Researcher: The target is a phage protein from Streptococcus: MNKERAINLLDQLSSIIAGKEEEIGKEKTGKLQSALLVAKEDVASKEGVALESSLSRFVQIISKASLPGANLRFTDQERPVWEEFKALTEKAREDGQRGLHLTI

The starting binder is a nanobody: QVQLVESGGGMVQPGGSLRLSCAASGFTFSDYMMSWVRRAPGKGPEWVSTILSTTSGAYYADSVKGRFTISRDNAKNTLYLQMNSLKPEDTALYYCARYGYDGFSLRAFDHWGQGTQVTVSS

Predicted structure:
């Protein structure tokens, strides 16, 4: 995984989510920002399956917040940032699975 | 050094078409999301479209959906904007822009070219 790019996308997501506080409230904004911080720390400090598992949990948190009936909405300008980050995490998961689970 | 050079602008009548190109050099083009941004006379920058780095995933401002198509050729390090059904309000200087991850930026873009002028008038 290109860690510098991943951290940059997480910083852009943090800026986007900070701008959503009126829509989603302080409590939800705080929880999403805490998840972003954890994801950034894990990108910086973890490798392989441990990183892959951490980022998979992070993607689930953001995805759930953006489901119908939830308040997080990405504009058309913001959505590429989220989609690009998901693509990076999927590539990292595929690479980790290939290296770890080749015996299957 | 990162360089982005736009071309393909010009004057057209309403309903006409243009294809903009952006030649990229000095970086690994296929690693970056790329965007078109325009600046109309007397107005601030307006985001037009973004294409993802590794897929055909493309995103558009509401004002251009269905009329404009962003594309890229990673083998040629070139970004494109096909503009159809052009309107007078599309008149602007069009910039090719790179999404950056260099340092803390108040804006998502870290490099852009000098722009190419598009003028739509009768």
């Amino acid at each position: 995984m290109n860690k510098e790019r991943a951290i940059n996308l997480l910083d852009q997501l943090s800026s986007i989510i900070a701008g959503k506080e009126e829509e989603i409230g302080k409590e939800k904004t705080g929880k999403l920002q805490s998840a972003l911080l954890v994801a950034k720390e894990d990108v910086a400090s973890k490798e392989g399956v441990a990183l892959e598992s951490s980022l998979s949990r992070f993607v689930q948190i953001i995805s759930k917040a953006s489901l119908p009936g939830a308040n997080l909405r990405f504009t058309d300008q913001e959505r590429p940032v989220w989609e690009e980050f998901k693509a990076l995490t999927e590539k990292a998961r595929e690479d980790g699975q290939r290296g770890l689970h080749l015996t299957i | 050094q990162v360089q982005l050079v736009e071309s393909g602008g010009g004057m057209v009548q309403p309903g006409g078409s243009l294809r903009l190109s952006c030649a990229a050099s000095g970086f690994t083009f296929s690693d970056y999301m790329m965007s078109w941004v325009r600046r109309a006379p007397g107005k601030g920058p307006e985001w037009v479209s973004t294409i993802l780095s590794t897929t055909s995933g493309a995103y558009y401002a509401d004002s251009v959906k269905g009329r404009f198509t962003i594309s890229r050729d990673n083998a040629k390090n070139t970004l494109y904007l096909q503009m159809n059904s052009l309107k007078p309000e599309d008149t602007a200087l069009y910039y090719c822009a790179r999404y950056g991850y260099d340092g803390f930026s108040l804006r998502a873009f870290d490099h852009w070219g000098q722009g190419t002028q598009v003028t739509v008038s009768s």

How does it sit?

Modeller: The structures and binding effects here are all computed, not measured. Numbering runs sequentially along each chain, without an antibody scheme. The binder's M33, T50, L52 and Y59 gather around target P80, on a helix, and binder S53 hydrogen-bonds to target E84. Binder D31, G100 and Y101 meet another helical stretch, at target R5, N8 and Q12. In the framework, W47 rests against the target's D76–Q77 loop, and K65 forms a salt bridge with that D76.

Researcher: Binder L52, in CDR2, lies against target P80, E83 and E84, while A108 in CDR3 grazes target Q12. Would ordering L52H/A108H give me a better binder?

Modeller: No, a far worse one is predicted, with no reliable placement on the target. Polar histidine may be a poor substitute for leucine's packing, but either mutation could be responsible.

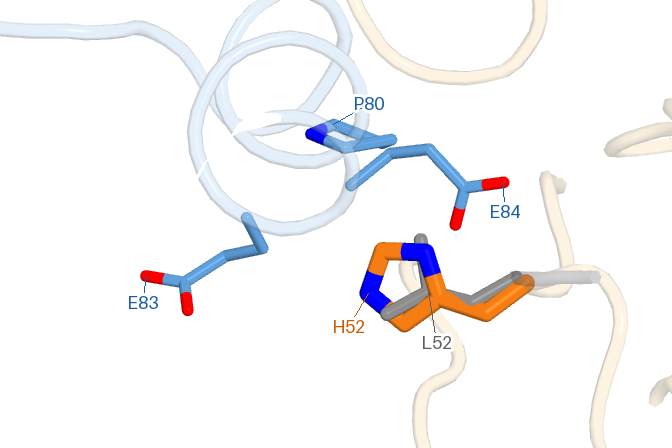
L52H overlaid on the parent pose by target P80, E83 and E84, with the old side chain gray, the new orange and target residues blue. Here and below, any dashes link polar atoms that lie close in one sampled model; only those that persist from model to model count as bonds in the text.

Researcher: S53 in CDR2 hydrogen-bonds to target E84 through both backbone and side chain. Characterise the effect of S53W.

Modeller: Unfavourable: predicted binding suffers badly, and no dependable pose emerges. Tryptophan removes the hydroxyl and probably crowds the helix.

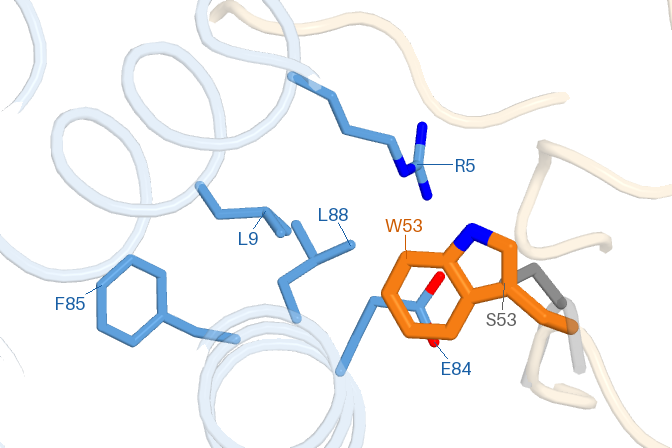
S53W overlaid on the parent pose, near target R5, E84 and L88.

Researcher: D31 in CDR1 has a backbone hydrogen bond with target R5. Y101 in CDR3 has one with target N8, and leans on R5 and N8. Is D31G/Y101D worth it?

Modeller: Probably not; binding is predicted to fall steeply, leaving the pose uncertain. Lost aromatic packing is a plausible cause, though glycine could also loosen CDR1.

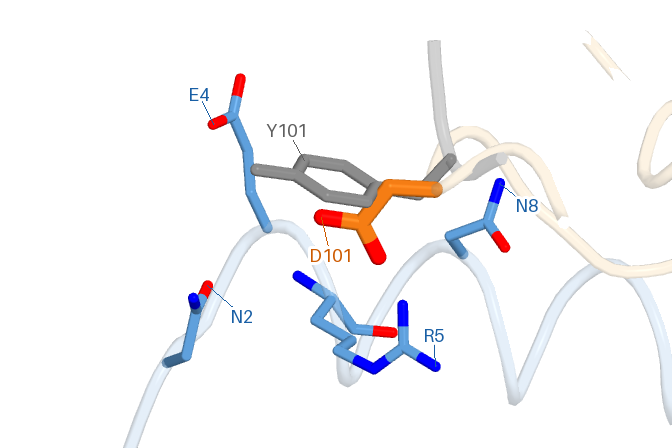
Y101D overlaid on the parent pose, near target E4, R5 and N8.

Researcher: Back to binder L52, against target P80, E83 and E84. Characterise the binding outcome of L52V.

Modeller: Severely impaired, by prediction, with no trustworthy complex. Valine is still hydrophobic but shorter and branched nearer the backbone, so leucine's reach and shape seem to matter.

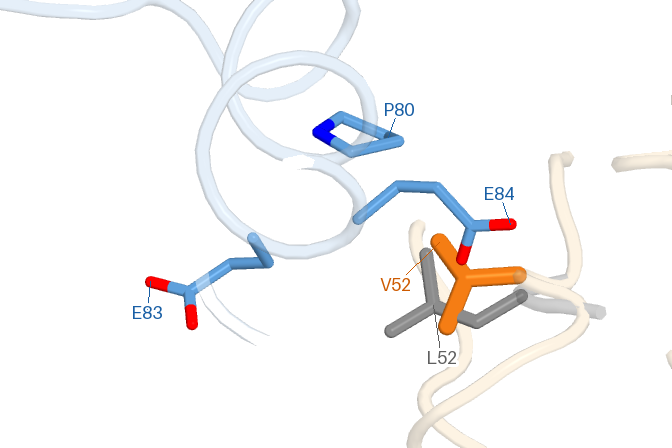
L52V overlaid on the parent pose, near target P80, E83 and E84.

Researcher: Suppose someone swapped in L52P/Y101P, replacing that leucine and the tyrosine on target R5 and N8. An upgrade?

Modeller: No, a large predicted downgrade, without a settled pose. Proline removes a backbone NH and restricts the chain, so either loop might distort as well as lose packing.

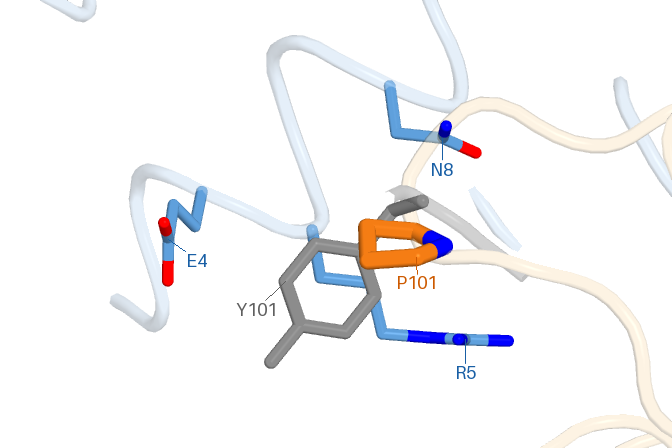
Y101P overlaid on the parent pose, near target E4, R5 and N8.

Researcher: T54 in CDR2 makes no consistent target contact. Would ordering T54I give me a better binder?

Modeller: Yes, a better binder is predicted, and it becomes the parent sequence. I54 nestles against target E84, A87 and L88, and binder Y99 now meets target V81. Isoleucine probably covers a hydrophobic patch that threonine left open.

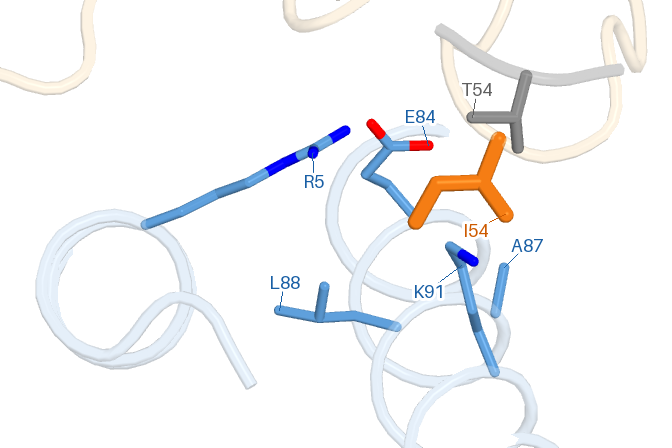
T54I with target E84, A87 and L88.

Researcher: With binder I54 on that patch and D31 bonded to target R5, characterise the effect of D31I/I54L.

Modeller: Unfavourable: modelled binding suffers greatly. Both new residues keep those contacts. In CDR3, Y99 gains a hydrogen bond to target Q77's backbone, but G100 loses its bond to target Q12, and Y101 its packing on target N8. The binder may shift, though neither mutation can be singled out.

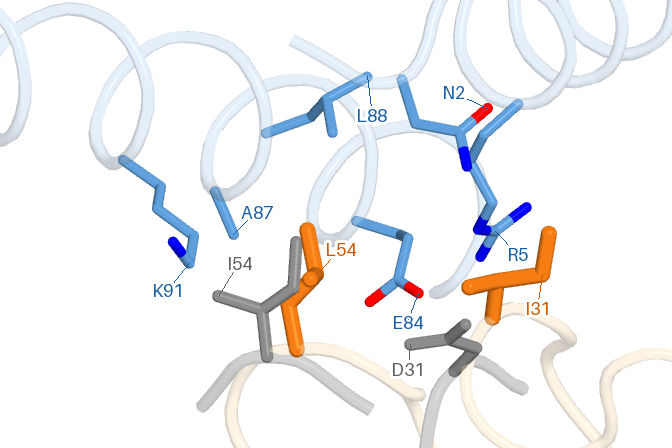
D31I/I54L with target R5, E84, A87 and L88.

Researcher: I'm thinking about S53Y, at the binder serine bonded to target E84. Worth it?

Modeller: Probably not; binding is expected to drop sharply, and the docking is unreliable. As with tryptophan, an aromatic ring seems too big here.

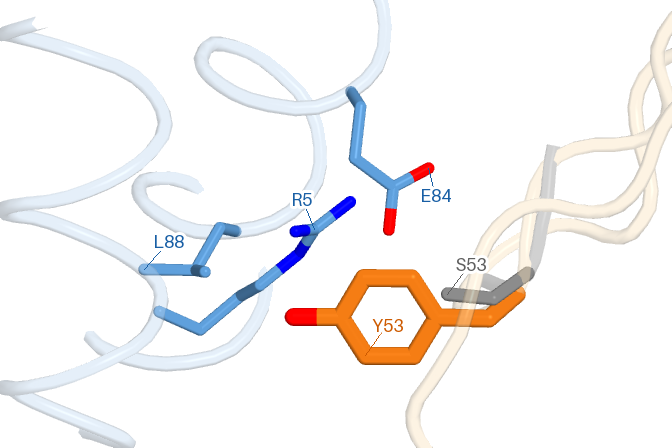
S53Y with target R5, E84 and L88.

Researcher: Binder I54 covers target E84, A87 and L88. Characterise the binding outcome of I54N.

Modeller: Heavily impaired in the prediction, with no credible pose. Asparagine's polar amide is probably a poor partner for alanine and leucine.

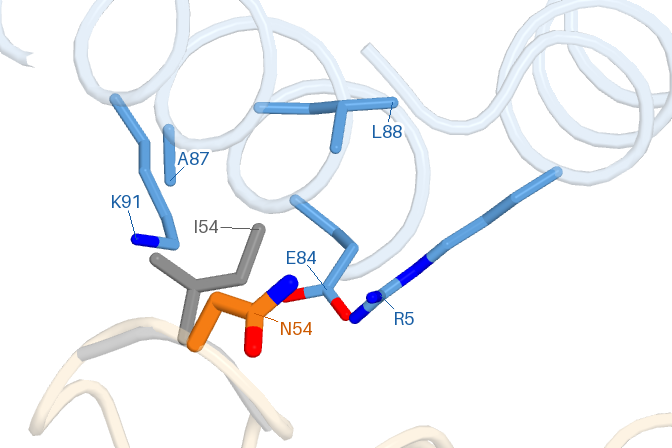
I54N overlaid on the parent pose, near target E84, A87 and L88.

Researcher: Y59 in CDR2 rests on target R79, P80 and E83; F104 in CDR3 has no stable contact. Would Y59F/F104P be an upgrade?

Modeller: Yes, a predicted upgrade, and both join the parent sequence. F59 keeps the same partners, P104 also lacks stable contact, and binder D31 loses its backbone bond to target R5. These contacts don't explain the gain. Proline might stiffen CDR3, but this round doesn't separate the mutations.

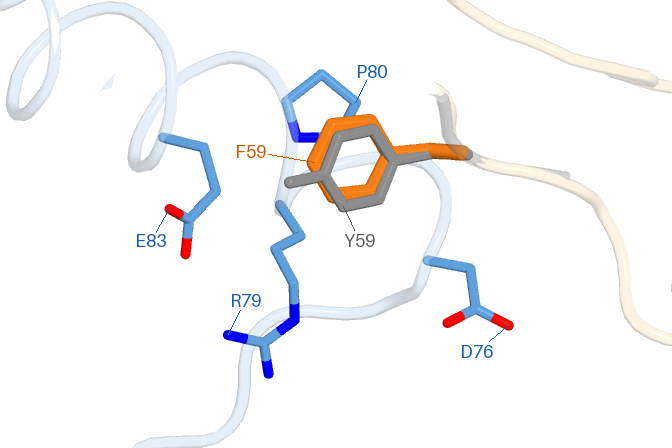
Y59F with target R79, P80 and E83.

Researcher: Binder D31 now only brushes target R5. Would ordering D31W give me a better binder?

Modeller: No, a worse one is predicted. Target R5 gains a backbone hydrogen bond with binder W31, a hydrogen bond with S53 and packing from I54. Losing the negative charge near that arginine may outweigh the added contacts.

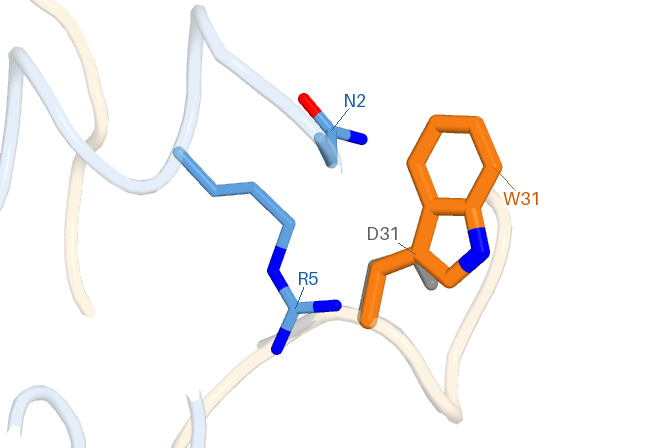
D31W with target N2 and R5.

Researcher: In CDR3, D102 has no lasting contact and S105 skims target D11. Characterise the effect of D102R/S105G.

Modeller: Favourable: computed binding improves, and both enter the parent sequence. R102 only grazes target Q12, and G105 target Q77. However, binder Y101 gains packing against target L9, and binder G103 a backbone hydrogen bond to target Q12. The pair may help the loop settle, with the benefit coming through its neighbours.

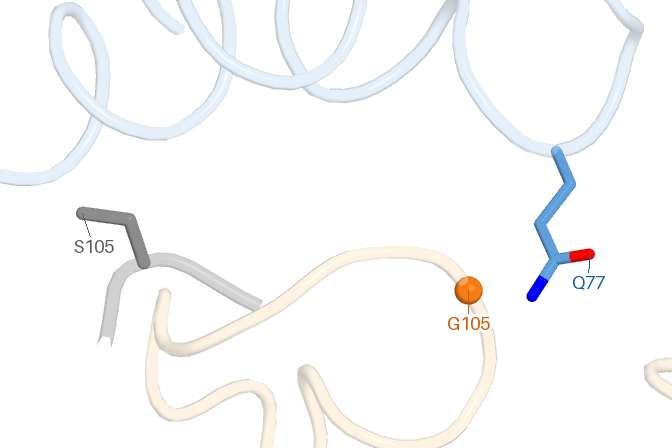
S105G near target Q77, with the old binder overlaid on the new pose.

Researcher: In this parent sequence, binder D31 lies against target R5 with a salt bridge and a backbone hydrogen bond. Is D31E worth it?

Modeller: Not for binding; little change is expected, so D31 stays. E31 makes only glancing contact with target N2 and R5, while binder I54 gains packing on R5. That and the retained charge may compensate.

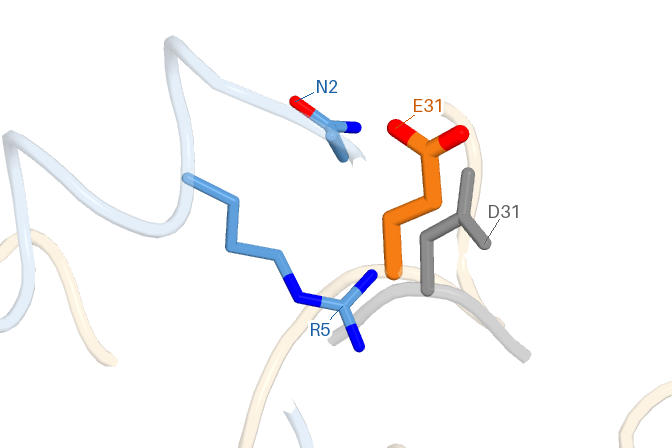
D31E with target N2 and R5.

Researcher: L106 in CDR3 just reaches target Q77. Characterise the binding outcome of L106Y.

Modeller: Essentially unchanged, as modelled, so L106 stays. Tyrosine meets target Q77 just as lightly, suggesting a peripheral position.

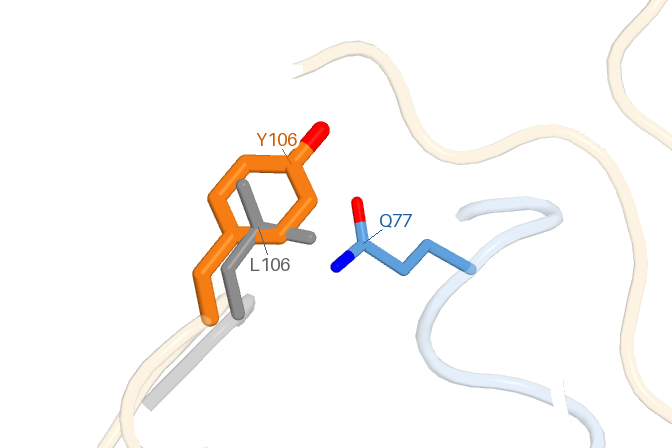
L106Y with target Q77.

Researcher: Binder S53 still bonds to target E84, and R102 brushes target Q12. Suppose someone swapped in S53T/R102S. An upgrade?

Modeller: No, more of a wash in the prediction, and neither is kept. T53 retains the bonds to target E84, packs against it and adds a bond to target R5, while binder I54 loses its hold on E84. S102 still brushes target Q12. A small hydroxyl residue seems to suit 53, and arginine looks dispensable at 102, though the effects could cancel.

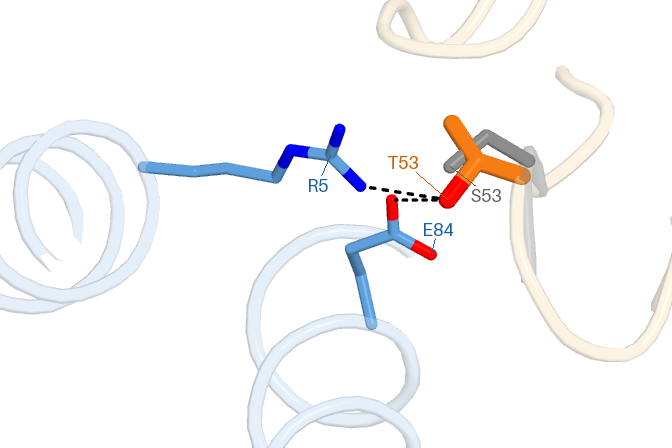
S53T with target R5 and E84.

Researcher: Binder I54 sits against target E84, A87 and L88, with a backbone bond to E84. Would ordering I54H give me a better binder?

Modeller: No, a worse binder is predicted. H54 holds no consistent contact, probably because its flat, polar ring fits the hydrophobic patch poorly.

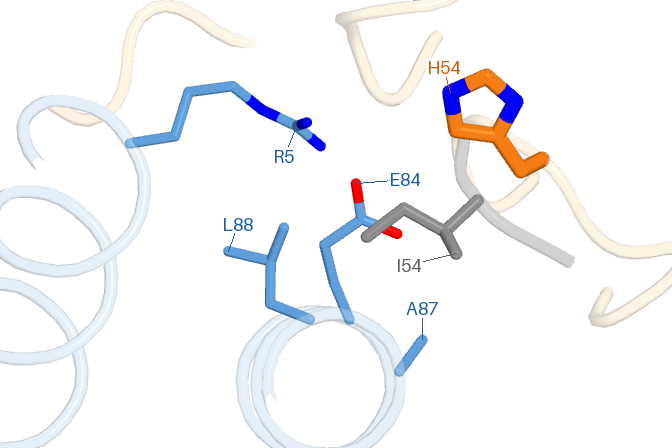
I54H with target E84, A87 and L88.

Researcher: Which variant ranks highest overall?

Modeller: The one carrying T54I/Y59F/D102R/F104P/S105G, with a confidently modelled interface and far better predicted binding than the start: QVQLVESGGGMVQPGGSLRLSCAASGFTFSDYMMSWVRRAPGKGPEWVSTILSITSGAFYADSVKGRFTISRDNAKNTLYLQMNSLKPEDTALYYCARYGYRGPGLRAFDHWGQGTQVTVSS

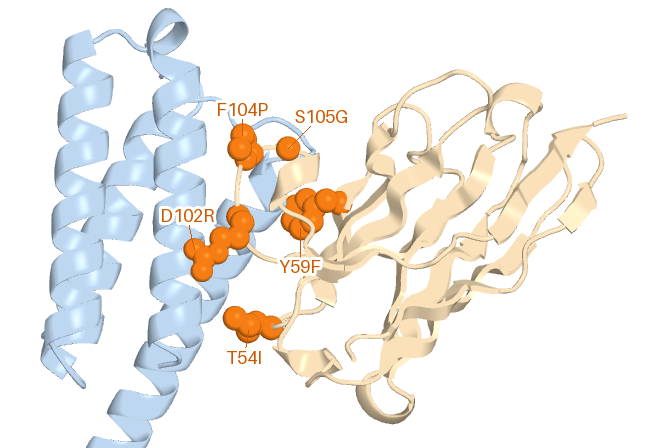
The final complex, target pale blue and binder pale orange, with side chains that differ from the start as orange spheres.

Researcher: What does this target want from a binder?

Modeller: The predictions favour a closely fitted CDR2 along the target's P80–L88 helix: leucine at 52, a small hydroxyl residue at 53 for target E84, isoleucine at 54 for target A87 and L88, and an aromatic ring at 59. Binder M33, W47, T50, K65 and Y99 support that face and the adjoining loop.

On the other helical stretch, they favour an acidic residue at binder 31 near target R5, binder Y101 against target N8 and L9, and a CDR3 backbone that reaches target Q12. Binder P104 and G105 belong to the favoured loop, though each arrived with another mutation.

They argue against aromatic bulk at binder 53, polar residues at 54 and shortening L52. Replacing binder Y101 also looks risky, although that evidence comes only from paired mutations.